Minibinder against a putative methyltransferase from Rhodospirillales: substitution notes

The target is a putative S-adenosyl-L-methionine-dependent methyltransferase from Rhodospirillales, and the sequence used may be only one domain of it. Enzymes of this family transfer a methyl group from S-adenosyl-L-methionine to a substrate.

Target sequence: MNHKSGWIDYWDGDVSVYTGVRHLEAHYRELFAGIAPLLPCAPFTLLDFGCGEALMAPDIVARGGSVFLYDAAGGRRPRLRQRYSHLDGIAVPDDLSVLDGTCDVVLLISVIQYLPREDLPALLAQLHRVLKPGGKLIIGDILSPSNSVTGDVLALLRFAWREAFFVEAVRGLLRTFNSNYHQRRKTLGLSSYTIEEIVARLNEAGFDASPLPGNIGHASHRRSILAQRRG

The binder is a minibinder of 74 residues.

Starting design: SNLSEREFRELLRYVKEIMDLIKATGSQEFRNLLWMVLLVFYENRGHVLPSMVDEMAQLVKDNGFKDVWDRATS

Backbone model:
């Protein structure tokens, strides 16, 4: 999957989208609050696909989950193995086929925007294989064509105020805007989807899908979907 | 959330830096950033000292960006 290797290199280059530790911690608290009501009764098996820093993994284990962490960014998996090497219930596989038919839940949060649109069907097919029949795929924080940079920045600033990192966020945004200006960067080409589009792709991939009433993530203007594997 | 005095001083410094960048570059992106920061700050004015709001307003106006302040607070 090399169509946007600049995107993968960007994340691999350890360019942080977080303004600091408070932002990072607040982000994963928000994600966990969003997914917690959707988790099945213990015990369950969960794959976090595109997990990033995965700070919520211990919280999922505390709910009775066996957690598998995966991220395509090259240096991410070794760091996660080191971070969680002494905790039972967390594993970081390189080969997801070992999970085929075993997962009760798959998380796909803030990931599909970084995937070329033509690669989405293959990913959905892979995650379908990973899930048990009737298992849940949770697609969170979906970028729609109607979303804007202004909307995203305002959502971040409001989140930062609520979570007591407003000044950190202002500093981080200032640095990002200044870097983009000097490097003449434009907004990166992210993949966006309408809800109707994602539901159609999910149906084609063997899921029954419905929109969630709220977003998983701080950006309330974004959407999330719950999908269940058919047979 | 409330801002501590130290946090507020840092915020003023970053707001000043944004305004300096607008002056140096003429960039609409930095101008839009200023507006967004002021908008969210003002939305939360009930959670900071009134003197902080007055001080921010004065800083922004003194630097020639009264129009952005007015837009953020309208």

The site lies on helices of the target. Much of it is greasy, with V153, L154, L157, F166, V167, V170, L173, L174 and F177 offering nonpolar surface and W161 adding a broad aromatic ring. Positive charges from R158, R171 and K186 are set among them, and T150, N178 and H182 add polar character.

The starting design met this surface with two helices and some loop residues. On its first helix, L11, Y14, E17 and I18 lay against the target's F166, V167, V170, R171 and L174. On its second, F30, L33, M36, V37, L39, V40 and F41 covered most of the nonpolar stretch, while E43 paired with the target's R158 and N44 bonded to its W161. The binder's loop residues S1, L3 and V48 also met W161.

Everything below, from the shapes of the complexes to the ranking of the designs, is a structure prediction model's opinion of the interface and not a laboratory measurement. Each step was compared with the current lead, meaning the best design up to that point.

1. The first step was the substitution Y14F on the binder's first helix. Y14 lay against the target's V167, R171 and L174. The change came out level with the current lead in the prediction, so the starting design stayed in place. F14 kept all three neighbors. The two side chains share an aromatic ring, and the lost hydroxyl had no recorded hydrogen bond to the target, which probably explains the small effect.

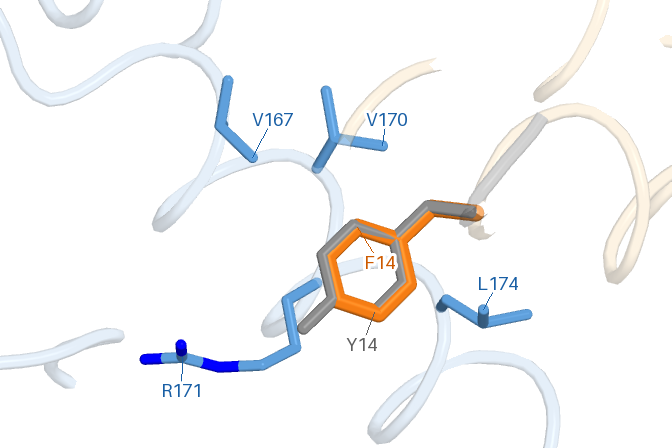
Close-up of Y14F, with the old side chain in gray, the new one in orange and the target's V167, V170, R171 and L174 in blue. Dashes in these pictures mark polar contacts in a single prediction; the text counts only contacts that most of the models share.

2. Next came E43T, on the second helix of the binder. E43 formed a salt bridge with the target's R158. The substitution drew level in the prediction, and the starting design remained the current lead. T43 had no lasting contact with the target, although the binder's F41 now reached the target's F166. Threonine carries no charge, so the salt bridge was gone; the level result suggests that this pairing was not decisive by itself.

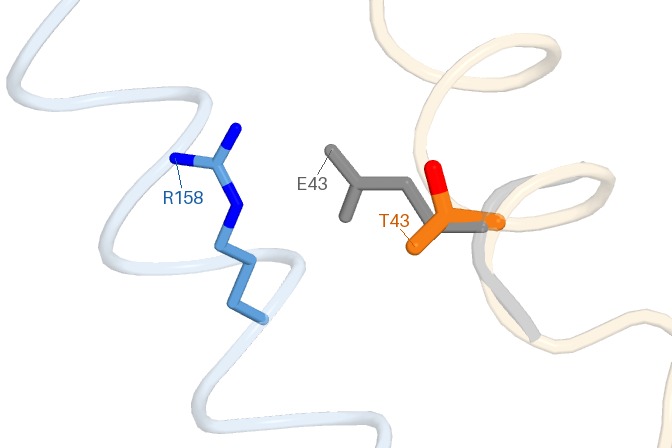
Close-up of E43T, with the target's R158 shown.

3. The third step was W35Y, also on the second helix. W35 sat at the margin of the interface, with only slight contact to the target's T150 and L154. The substitution came out ahead in the prediction, and the design carrying Y35 became the current lead. Y35 itself made no steady contact. Elsewhere, the binder's L11 gained V167, E29 gained a salt bridge with K186, and F30 gained L174, while T25 and F30 both let go of the target's Y181. Tyrosine is smaller and more polar than tryptophan, which may suit a spot with so little to hold, but the contacts do not show why the change helped.

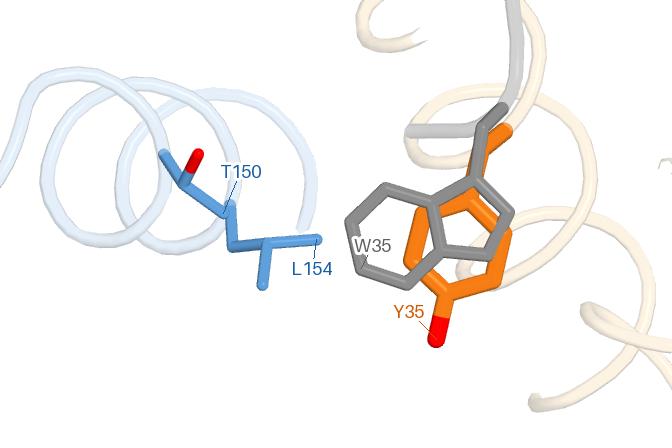
Close-up of W35Y, with the target's T150 and L154 shown.

4. M36A followed, at the neighboring position on the second helix. M36 lay against the target's T150, V153 and L154. In the prediction this substitution also came out ahead, and A36 was carried forward together with Y35. A36 touched only L154. The binder's E29 gained contact with H182, while a salt bridge from E7 to R22 and a hydrogen bond from N32 to T150 were lost. Fewer contacts accompanied a better ranking, so the count of neighbors does not explain it; the shorter side chain may have eased crowding.

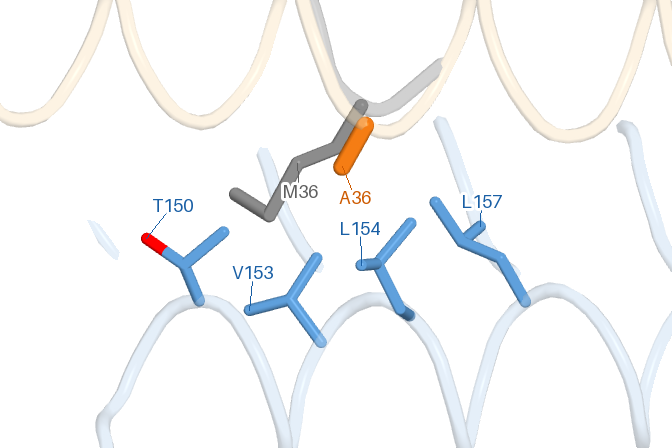
Close-up of M36A, with the target's T150, V153, L154 and L157 shown.

5. The same position was then changed again, this time by A36N. A36 touched the target's L154 and nothing else. The prediction put the new design level with the current lead, which kept its alanine. N36 held on to L154 and added a hydrogen bond from its side chain to the backbone of T150, and the binder's N32 regained its own bond to T150. Asparagine is still fairly small, which may be why it fitted, yet the added polar contacts brought no visible gain.

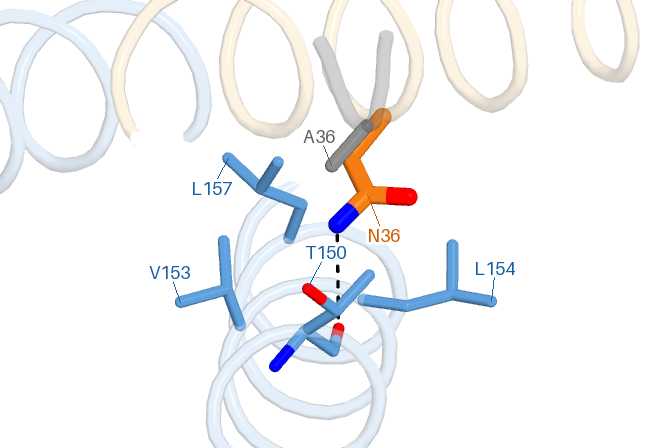
Close-up of A36N, with the target's T150, V153, L154 and L157 shown.

6. E17K reversed a charge on the first helix. E17 rested against the target's L174. The outcome was level in the prediction, and the current lead did not change. K17 still rested on L174. Both side chains have a nonpolar stretch that can lie against leucine, which probably matters more here than the sign of the charge.

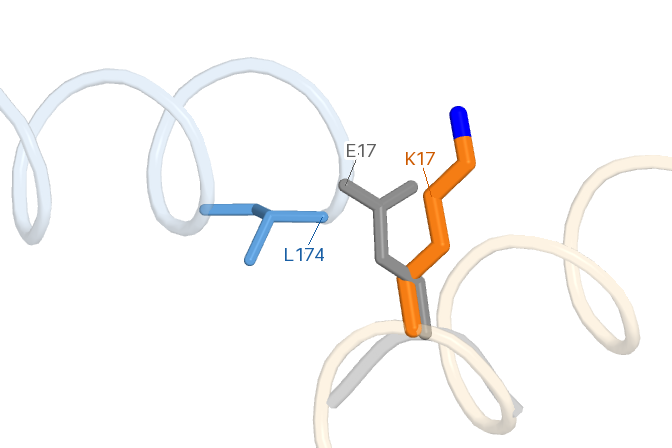
Close-up of E17K, with the target's L174 shown.

7. Y14F was tried a second time, now in the design with Y35 and A36. In this setting Y14 touched the target's V167 and R171. Once more the prediction found nothing to separate the two designs, and Y14 stayed. F14 kept both neighbors, though the binder's L11 lost its contact with V167. As before, the retained aromatic ring is the likely reason that so little changed.

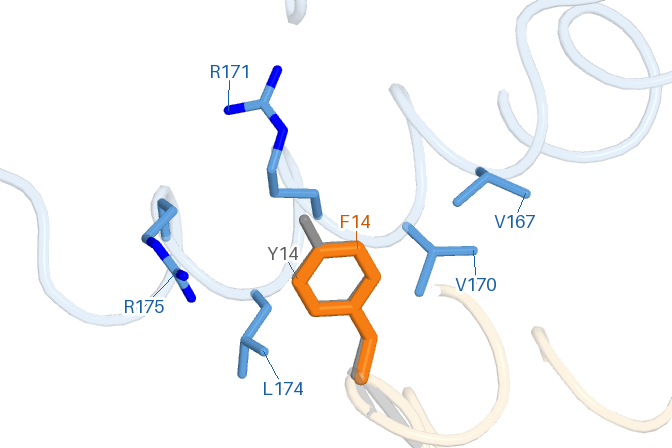
Close-up of Y14F in the later design, with the target's V167, V170, R171, L174 and R175 shown.

8. L39K put a charge on the second helix. L39 lay against the target's L154. The substitution came out level in the prediction, and L39 was retained. K39 still touched L154 but brought a positive charge close to the target's R158. Like charges repel, so this was a possible cost, perhaps softened by the contact that remained.

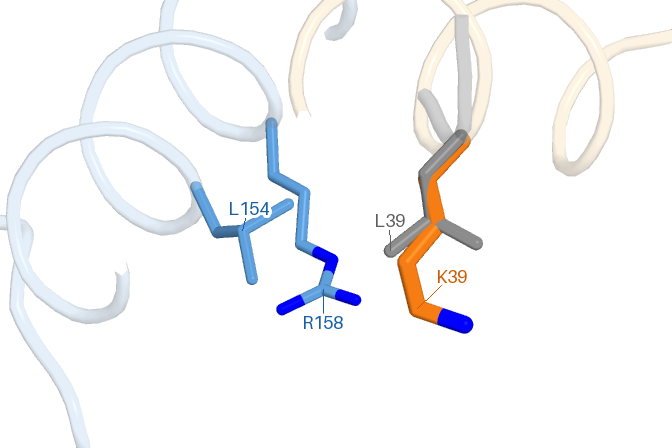
Close-up of L39K, with the target's L154 and R158 shown.

9. E10L swapped a charged side chain for a nonpolar one on the first helix. E10 had no more than a glancing contact with the target's V167. The new design was level with the current lead in the prediction, so E10 stayed. L10 met V167 just as lightly. Greasy character probably has little to offer where the side chain hardly reaches the target.

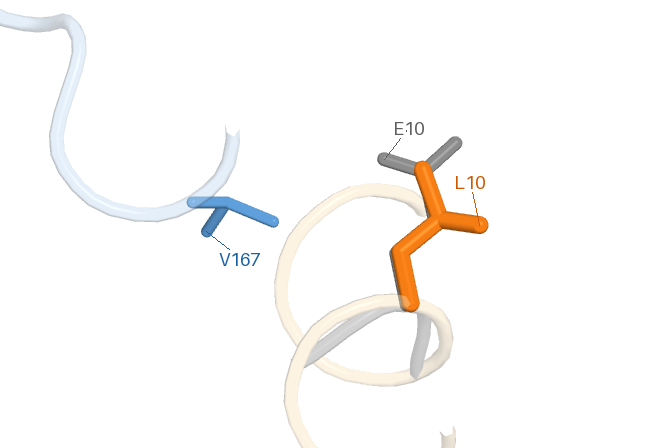
Close-up of E10L, with the target's V167 shown.

10. A36R brought a long, charged side chain to position 36. A36, as before, touched only the target's L154. This design fell far behind in the prediction, and alanine was kept. R36 made more contacts than alanine had, with a hydrogen bond to T150 and packing against T150, V153 and L154. The likely trouble is its bulk and charge beside a largely nonpolar patch, a cost that the extra contacts did not repay.

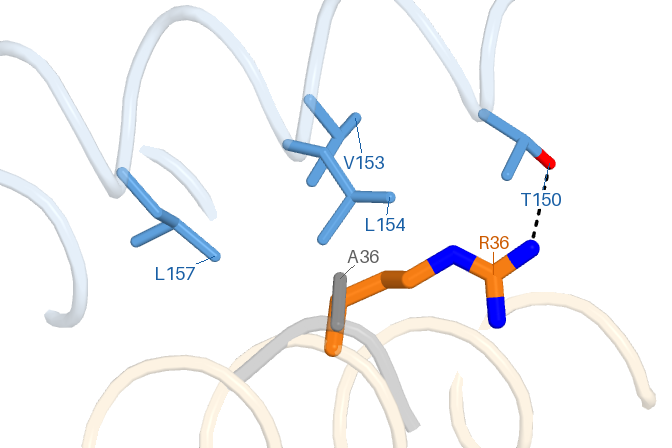
Close-up of A36R, with the target's T150, V153, L154 and L157 shown.

11. V48A trimmed a loop residue. V48 rested on the target's W161. The prediction rated the result level, and the current lead kept its valine. A48 no longer had a steady contact with the target, and the binder's L11 also lost V167. Alanine is probably too small to reach W161 from here, but other binder residues still covered that ring.

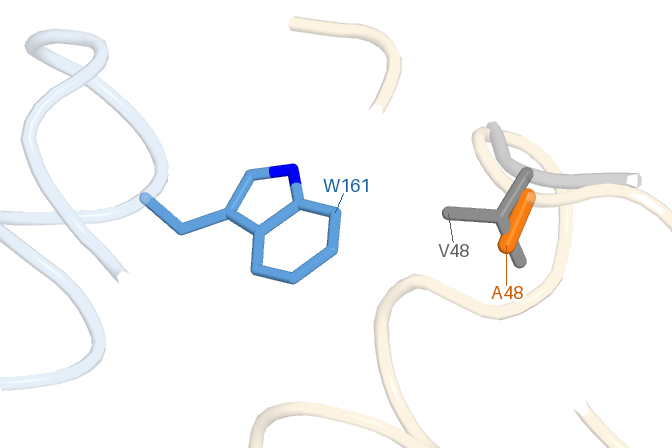
Close-up of V48A, with the target's W161 shown.

12. L3M exchanged one nonpolar side chain for another in the loop that opens the binder. L3 lay against the target's W161. In the prediction the two versions came out level, and L3 stayed. M3 kept the contact with W161. Leucine and methionine are similar in size and both are nonpolar, which fits the lack of change.

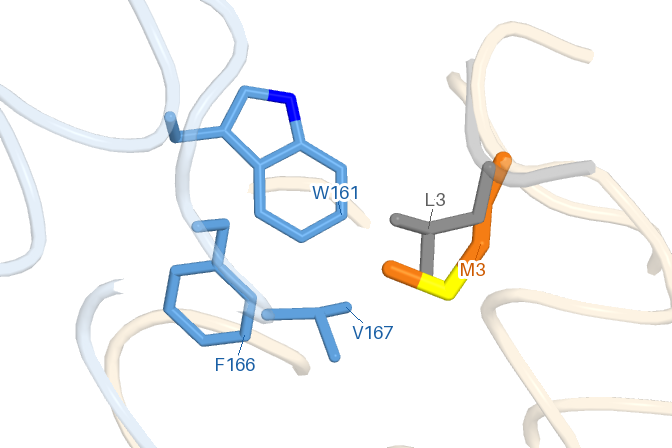
Close-up of L3M, with the target's W161, F166 and V167 shown.

13. E29R reversed the charge at a busy position on the second helix. E29 touched the target's F177 and H182, with a hydrogen bond to H182 and a salt bridge to K186. The substitution ended level in the prediction, and E29 was kept. R29 held F177 and H182, including the hydrogen bond, but the salt bridge was gone, as expected when two positive side chains face each other.

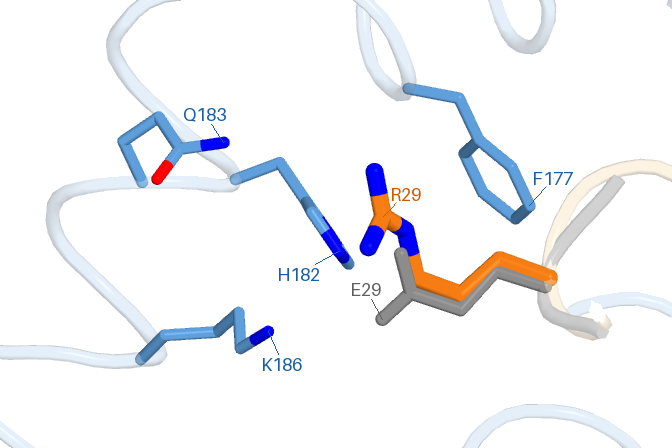
Close-up of E29R, with the target's F177, H182, Q183 and K186 shown.

14. N44G removed a side chain near the end of the second helix. N44 packed against the target's W161 and formed a hydrogen bond with it. The design came out behind in the prediction, and N44 was retained. G44 had only faint contact with W161, although the binder's F41 gained F166. Glycine has no side chain with which to replace the lost bond and packing, which is the likeliest reason for the drop.

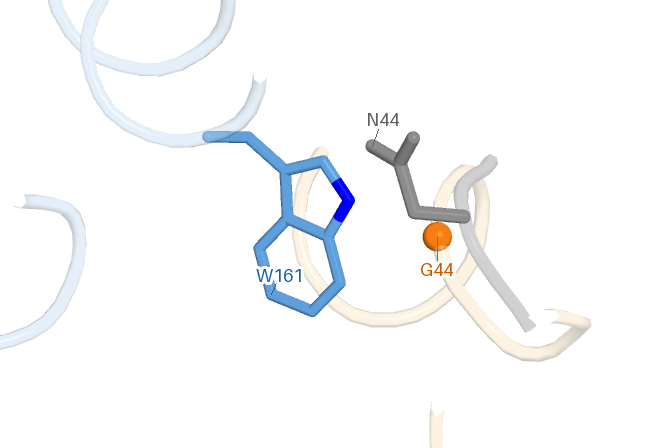
Close-up of N44G, with the target's W161 shown.

15. E29I returned to position 29 with a nonpolar side chain. E29 still had its packing on the target's F177 and H182, its hydrogen bond to H182 and its salt bridge to K186. The prediction again placed the two designs level, and the current lead was unchanged. I29 kept the packing but lost both polar links. The shared contact with F177 and H182 may be what counts most at this position.

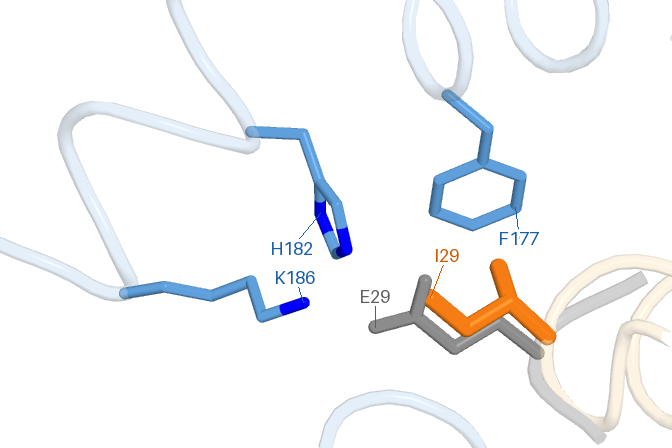
Close-up of E29I, with the target's F177, H182 and K186 shown.

16. H47N altered a loop residue next to V48. H47 only grazed the target's W161. The result was level in the prediction, and H47 stayed. N47 touched W161 just as lightly, while the binder's L11 lost V167. With so little contact before or after, a polar side chain of either kind probably made little difference.

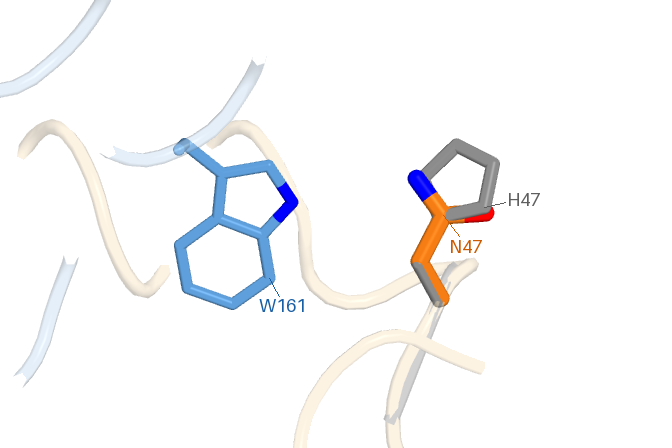
Close-up of H47N, with the target's W161 shown.

The best design overall was therefore the one reached at step 4, which carries W35Y and M36A and came out ahead of the starting design in the prediction.

Final design: SNLSEREFRELLRYVKEIMDLIKATGSQEFRNLLYAVLLVFYENRGHVLPSMVDEMAQLVKDNGFKDVWDRATS

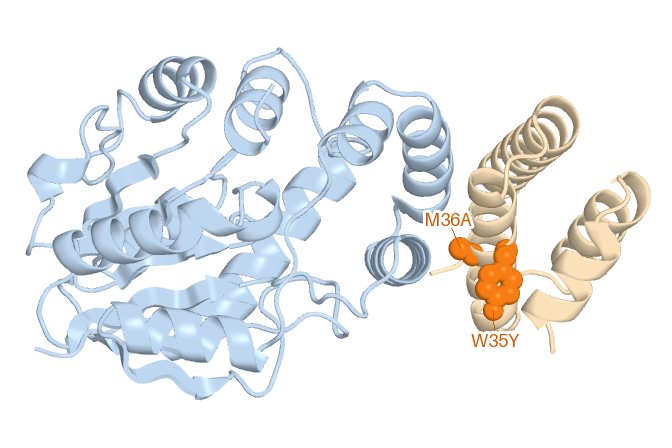
The whole final complex, with the target in pale blue, the binder in pale orange and the side chains that differ from the start as orange spheres.

What this target wants from a binder, as far as the predictions show, is a largely nonpolar face across two helices. In the final model, L11 and I18 on the first helix and F30, L33, V37, L39 and V40 on the second cover the target's greasy stretch from L154 to F177. Most of these were never varied, so their importance is inferred from their contacts; L39 was, and lysine was tolerated there. At position 14 an aromatic ring is enough, with or without the hydroxyl.

The clearest lessons come from positions 36 and 44. The predictions favor a small side chain at 36: alanine outranked methionine, asparagine matched alanine, and arginine was far worse despite touching more of the target. At 44 they favor asparagine, which both bonds to and packs on W161, over glycine. At 35, tyrosine is preferred to tryptophan, for reasons the contacts leave open.

Charge pairs look like extras. Losing the one from E43 to R158, or the one from E29 to K186, left the ranking level. What to avoid is a long, charged side chain at 36 and an empty position beside W161 at 44. It is also unwise to judge a change by its number of contacts alone, since position 36 improved while losing some and suffered while gaining them.